# Editing a minibinder against the BRCT domain of a DNA ligase

The surface that the binder covers on the BRCT domain of Phytoplasma mali DNA ligase is largely polar. Loops offer exposed backbone for hydrogen bonding, and beside them lie an arginine, a lysine-rich helix and a few hydrophobic side chains. All structures and binding outcomes here are computational predictions, not measurements.

Target sequence: IKNNIFKNKKVIFTGILEKYSRNQAQNIVIELGGVIINSITNKTNYLILGKNPGSKLLKAKKFNIKVLQEHEFEELIK

Starting binder, 88 residues: GPTPPVRQLMREAAAGWRVVVAGFELSEAGPLTPRERQALRTAIRRLNTALRRVQRDIRRGEVDANKVSNLMAYARDLVQEAQEILAQ

This is the structural model for those sequences.
């Protein structure tokens, strides 16, 4: 079993992913026991960042939420 | 190249992104003016219209859903972000 940092974690995606479809990436997180959310709060654990992020990146920085680039996400789910 | 509806959605997503980022920053500085709120509502309307046109072309078989799914998800995110800013 690979190191599963997403179990019981609240994960949100933003921007345009280049390698994964949004649905594929979200389903992987769900399979690893994570929870997909639509809105950032101070309880959010990870923001997965594609191209041209919206205001979610600004909120993530405000709440000091861990931000992962798409390639970093890919490395973690291998 | 992308079809006219897909190109329109790309343009509306770029425009919507600018409105949403500016709207968020302004809302952190204080209440939005009526003009600023209207800009967000206009962005929502234009994004939703562009999304509906692409969805229609997907149903007609003119656009491959898999090739535009990420763009459409992104545009839906922008609509949600604009709505959240307006709800503050």
């Amino acid at each position: 079993i690979k190191n599963n940092i997403f179990k019981n974690k609240k994960v949100i995606f933003t921007g345009i992913l280049e390698k994964y479809s949004r649905n594929q990436a979200q389903n992987i997180v769900i399979e690893l026991g994570g929870v997909i959310i639509n809105s950032i709060t101070n309880k959010t654990n990870y923001l997965i960042l594609g191209k041209n992020p919206g205001s979610k990146l600004l909120k993530a920085k405000k709440f000091n939420i861990k931000v992962l680039q798409e390639h970093e996400f890919e490395e973690l789910i291998k | 190249g992308p079809t006219p509806p897909v190109r329109q959605l790309m343009r509306e997503a770029a425009a919507g992104w600018r409105v949403v980022v500016a709207g968020f920053e302004l809302s952190e500085a204080g209440p939005l003016t009526p003009r600023e709120r209207q800009a967000l509502r206009t962005a929502i309307r234009r994004l939703n219209t562009a999304l509906r046109r692409v969805q229609r072309d997907i149903r007609r078989g003119e656009v491959d859903a898999n090739k535009v799914s990420n763009l459409m998800a992104y545009a839906r995110d922008l609509v949600q972000e604009a709505q959240e800013i307006l709800a503050q």

The binder meets this surface with its first and third helices. Helix 1 lies along the target from P53 to K62. Helix 3 runs from the target's G15–R22 segment, past N52 and K56, to N38 and S39. Each variant makes one edit to the best design so far and is compared with it.

## V20N

V20N, in binder helix 1, is predicted to boost binding. Valine only grazes target S55, and asparagine does the same. Elsewhere, binder E84 loses its salt bridge to target K59. A polar amide may suit the edge of the interface better than valine, but the contacts do not explain the gain. N20 is carried forward.

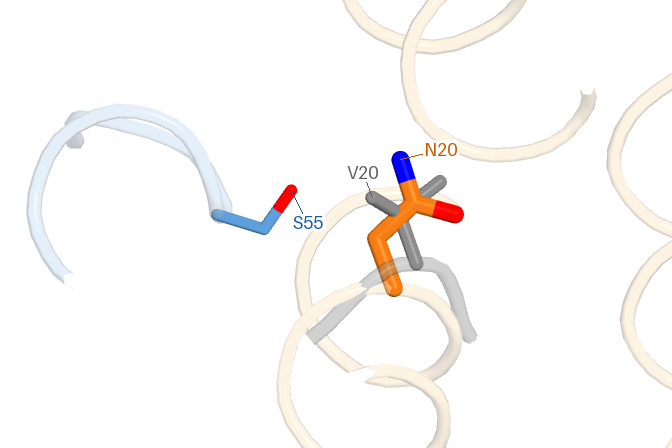
V20N beside target S55, with the old side chain in gray, the new one in orange and the target residue in blue. Each close-up shows one of several predicted models, with close polar atoms joined by dashes; the text counts only contacts that most of the models share.

## A73D

The helix 3 edit A73D is predicted to be neutral. Alanine rests against target R22, and aspartate keeps that contact without forming a salt bridge. Binder D77 already pairs with this arginine, which may leave little for another carboxylate to add. The design keeps A73.

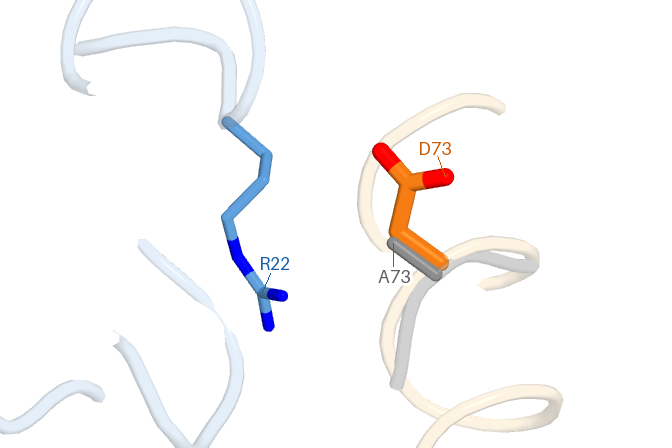
A73D next to target R22.

## V63A

With V63A, in a binder loop, predicted affinity decreases sharply. Valine has no lasting contact with the target, yet the alanine variant cannot be placed on the target with confidence. No direct contact accounts for this; the larger side chain may help hold the binder's own fold together. V63 stays.

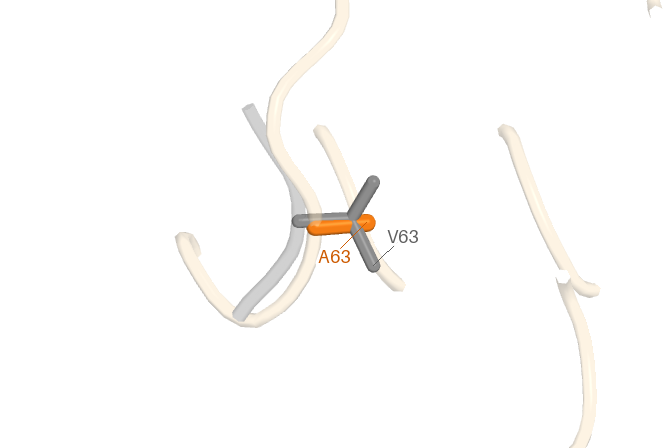
V63A laid onto the earlier design's pose, with no target residue near enough to draw.

## Y74D

The Y74D variant, altered in helix 3, is predicted to bind far more weakly. Tyrosine lies against target G15, I16 and N52 and hydrogen-bonds to the N52 backbone. With aspartate, no reliable binding arrangement emerges. A short, charged side chain probably cannot cover this patch as a ring does, and it is costly to shield from water. The edit is dropped.

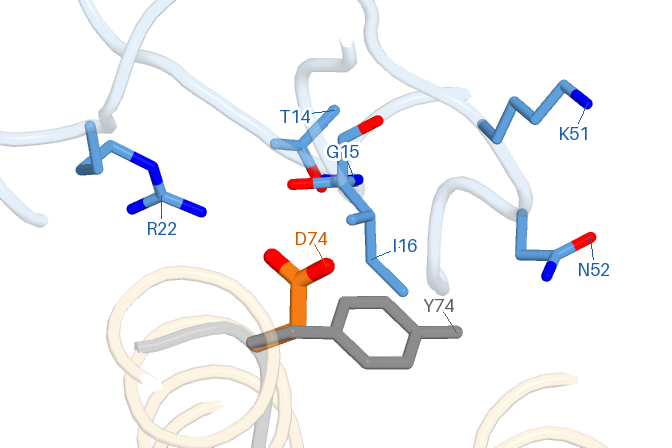
Y74D laid onto the earlier design's pose, among target T14, G15, I16, R22, K51 and N52.

## E84G

E84G, near the end of helix 3, is computed to be strongly unfavorable. Glutamate hydrogen-bonds to target S39, whereas glycine makes no persistent contact. Glycine also tends to loosen helices, so the cost may combine a missing bond with a frayed helix end. E84 is retained.

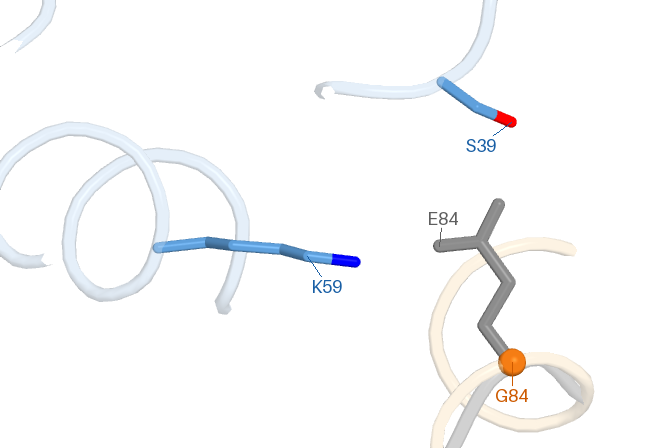
E84G with target S39 and K59.

## E25N

Predicted affinity is essentially unchanged by E25N in helix 1. Glutamate leans on target L58, while the shorter asparagine only brushes it. This contact appears to contribute little, perhaps because binder F24 also covers that leucine. The edit is not adopted.

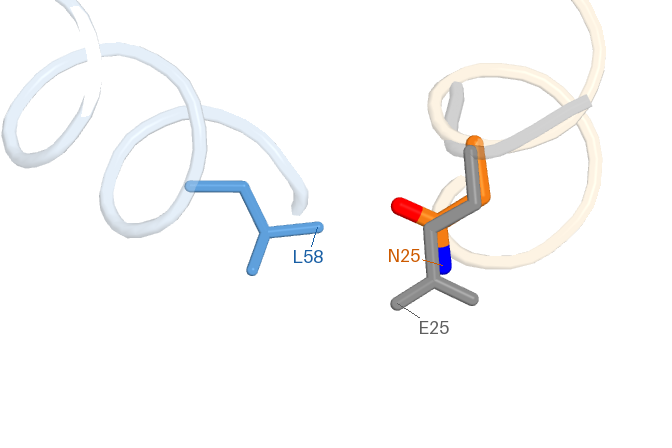
E25N beside target L58.

## E28Q

E28Q, further along helix 1, is predicted to leave binding about the same. The salt bridge and close contact between glutamate and target K62 give way to a hydrogen bond from glutamine. A neutral polar partner seems to serve this lysine about as well as a charged one, as often happens where water can reach an ion pair. The best design so far keeps E28.

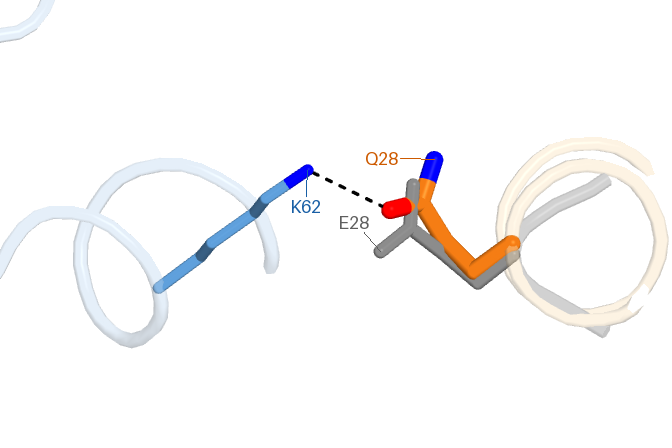
E28Q facing target K62.

## E84Q

In helix 3, E84Q is predicted to diminish binding. Glutamine preserves the hydrogen bond to target S39, but nearby binder Q80 loses its own bond to that serine. The carboxylate may help organize this small network, and its charge may suit the neighboring target lysines even without a steady salt bridge. Glutamate remains.

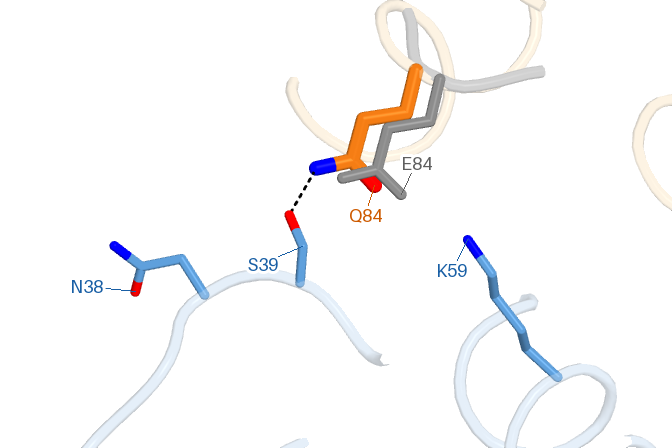
E84Q with target N38, S39 and K59.

## Q80A

The Q80A variant is predicted to bind more weakly. From helix 3, glutamine reaches across to target N38, lies against it, and hydrogen-bonds to its backbone and to S39. Alanine is too short to maintain any of this, which likely loosens the binder's hold on that loop. Q80 is kept.

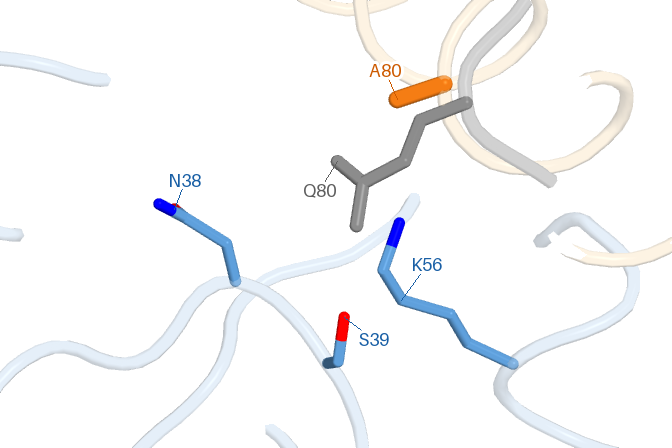
Q80A with target N38, S39 and K56.

## V21I

Predicted affinity increases with V21I in helix 1. In the best design so far, valine makes only glancing contact with target L58. Isoleucine settles against both G54 and L58, so its extra carbon plausibly fills a small gap at the start of the target helix. I21 is carried forward alongside N20.

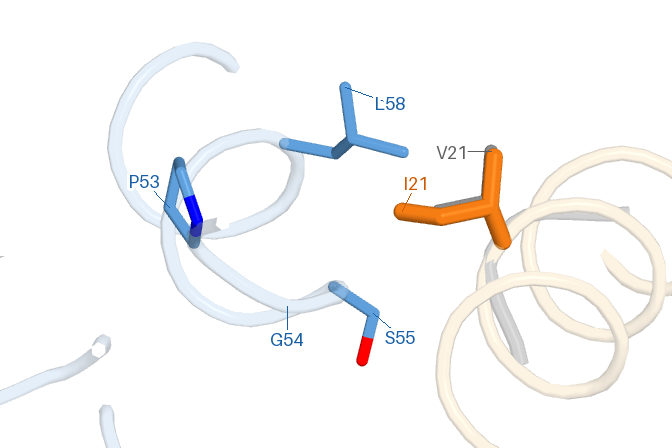
V21I near target P53, G54, S55 and L58.

## W17R

W17R, also in helix 1, is predicted to boost binding greatly. Tryptophan hydrogen-bonds to the backbone of target P53. Arginine keeps that bond, adds one to the N52 backbone and lies against N52. Its flexible chain and multiple hydrogen-bond donors appear well suited to the loop's backbone carbonyls, despite the positive charges nearby on the target.

The surrounding contacts shift too. Binder E25 gains contact with target L58, and binder E81 closes in on target S55 and bonds to the K56 backbone, while binder I21 loses touch with target G54. Some of the gain may come from this reseating. R17 joins N20 and I21.

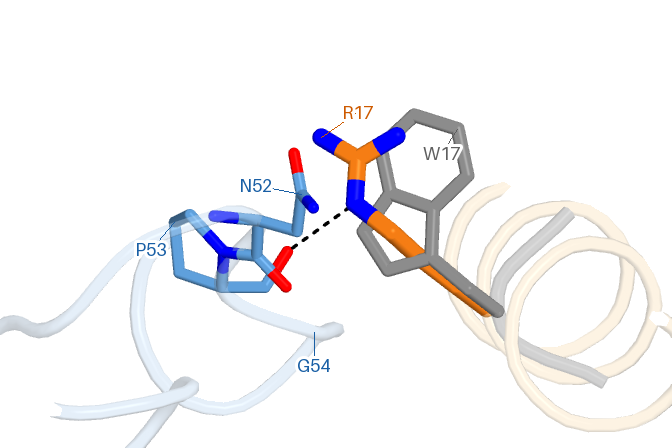
W17R beside target N52, P53 and G54.

## Y74V

Y74V is predicted to be highly deleterious. Tyrosine spans target G15, I16 and N52 and bonds to the N52 backbone, whereas the valine variant has no dependable placement on the target. Valine is uncharged, so charge alone cannot explain the losses at this position. Like aspartate, it is small, lacks a ring and is a relatively poor helix former. The edit is set aside.

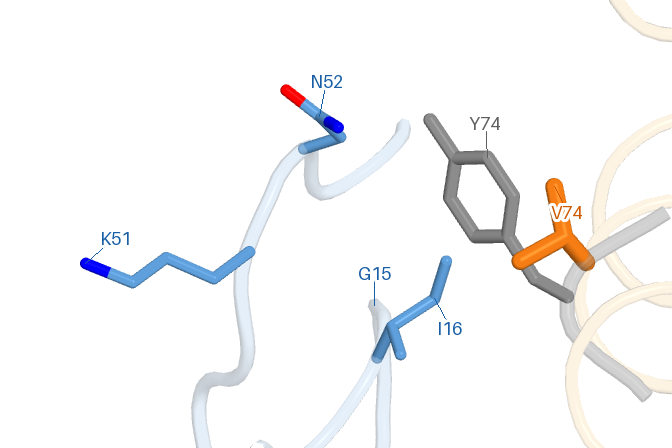
Y74V with target G15, I16, K51 and N52.

## Y74H

The Y74H variant is predicted to bind more tightly. Histidine stays against target I16 but gives up tyrosine's contacts with G15 and N52, including the backbone hydrogen bond. These losses do not explain an improvement. Taken with aspartate and valine, the result suggests that a flat ring against I16 matters more than tyrosine's full reach. H74 becomes part of the best design so far.

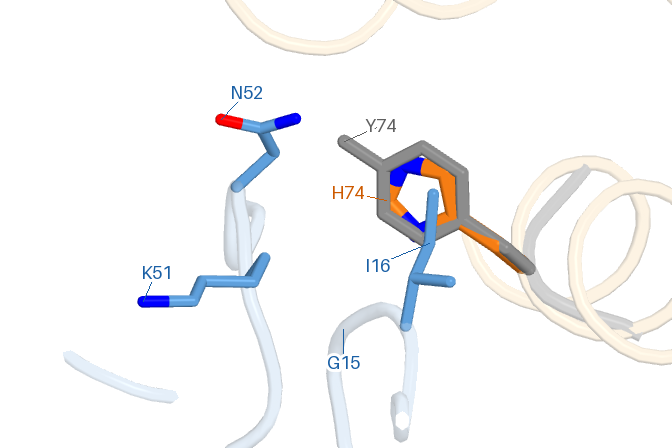
Y74H with target G15, I16, K51 and N52.

## L71F

L71F, in helix 3, is computed to be very unfavorable. Leucine makes no sustained contact with the target, and with phenylalanine the binder's position becomes uncertain. The bulkier ring may disturb the binder's own packing or displace its neighbors N70 and H74, though the contacts cannot settle this. L71 stays.

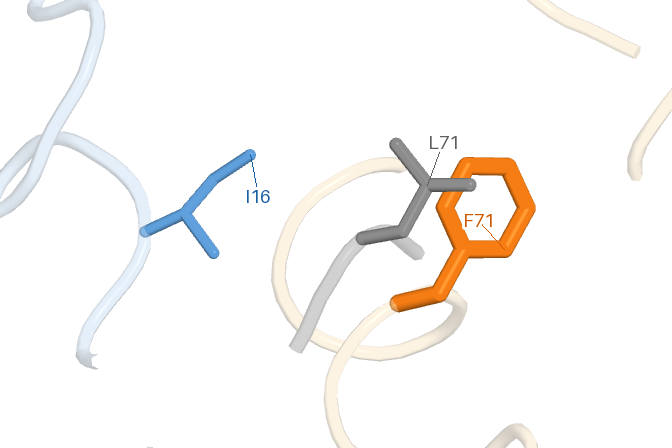
L71F near target I16.

## D77Q

Predicted affinity decreases steeply with D77Q. Aspartate, in the middle of helix 3, forms a salt bridge with target R22, and the glutamine variant yields no trustworthy model of the complex. The edit removes the charge and lengthens the side chain, and either change could spoil what looks like an anchoring ion pair. D77 is retained.

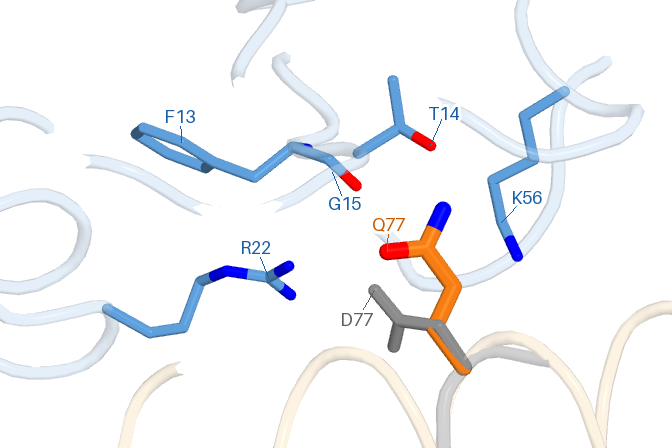
D77Q among target F13, T14, G15, R22 and K56.

## E84Y

E84Y is predicted to diminish binding severely. Tyrosine trades the hydrogen bond to target S39 for a hydrogen bond and close contact with target K59, and binder D77 gains a salt bridge to target K56. However, binder Q80 lets go of target N38, and binder I21 parts from target L58. The large ring seems to shift the interface, making new contacts at the expense of more useful ones. The design keeps E84.

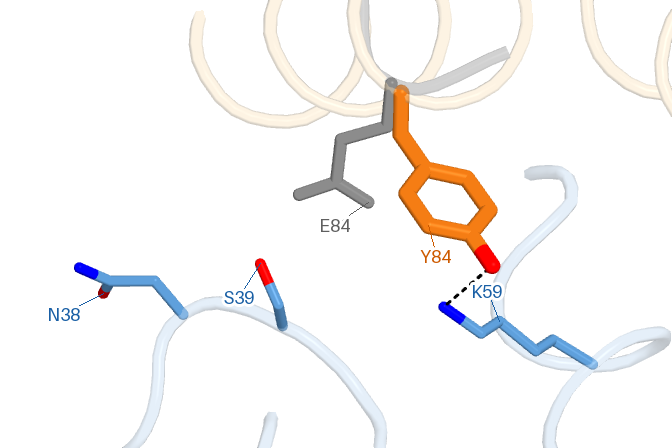
E84Y with target N38, S39 and K59.

## N70M

The N70M variant, edited early in helix 3, is predicted to bind much more weakly. Asparagine hydrogen-bonds to the backbone of target L17, Y20 and R22 and touches S21. Methionine lies against I16, Y20 and S21 but makes none of those bonds. An amide can both donate and accept hydrogen bonds, and nonpolar contact apparently cannot replace that fit to the backbone. N70 remains.

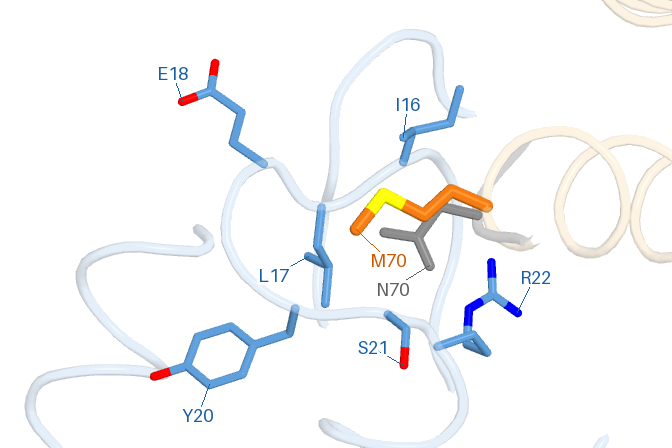
N70M beside target I16, L17, E18, Y20, S21 and R22.

## The design with W17R, V20N, V21I and Y74H

The best design overall carries W17R, V20N, V21I and Y74H. It is predicted to bind far more tightly than the starting design, and its interface is modelled with confidence.

Final sequence: GPTPPVRQLMREAAAGRRVNIAGFELSEAGPLTPRERQALRTAIRRLNTALRRVQRDIRRGEVDANKVSNLMAHARDLVQEAQEILAQ

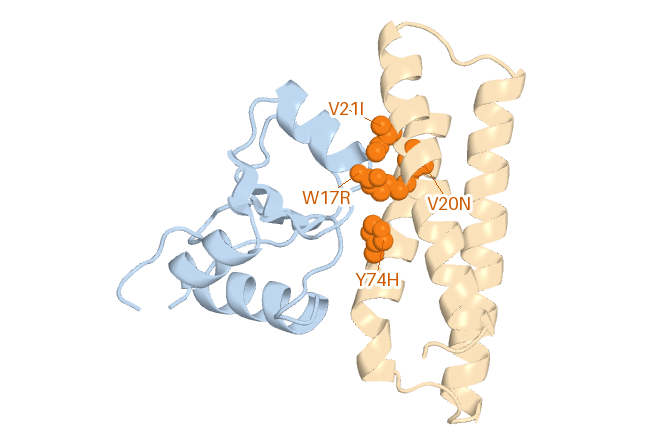
The whole final complex, with the target in pale blue, the binder in pale orange and the side chains changed by W17R, V20N, V21I and Y74H as orange spheres.

## What this target wants from a binder

The predictions favor polar side chains matched closely to the target's loops. On binder helix 3, that means asparagine at 70 for the backbone of target L17, Y20 and R22, and aspartate at 77 for the R22 side chain. Glutamine at 80 and glutamate at 84 hold the target's N38–S39 loop, with glutamate preferred to glutamine, glycine or tyrosine at 84. Position 74 favors a ring against target I16, and histidine does best among the residues tried.

On helix 1, the predictions favor arginine at 17 for the backbone of target N52 and P53, isoleucine at 21 against target L58 and, for unclear reasons, asparagine at 20. Binder F24 and E81 also engage the target's lysine-rich helix broadly, but no variant tests them. Positions 25, 28 and 73 each tolerate the polar replacement tried, without a predicted gain.

The predictions disfavor trading backbone hydrogen bonds for hydrophobic contact at 70, replacing the acids at 77 or 84, trimming 80 to alanine and putting a small, ringless side chain at 74. They also favor leaving binder V63 and L71 in place: neither holds the target directly, yet shrinking the first or enlarging the second sharply lowers predicted affinity.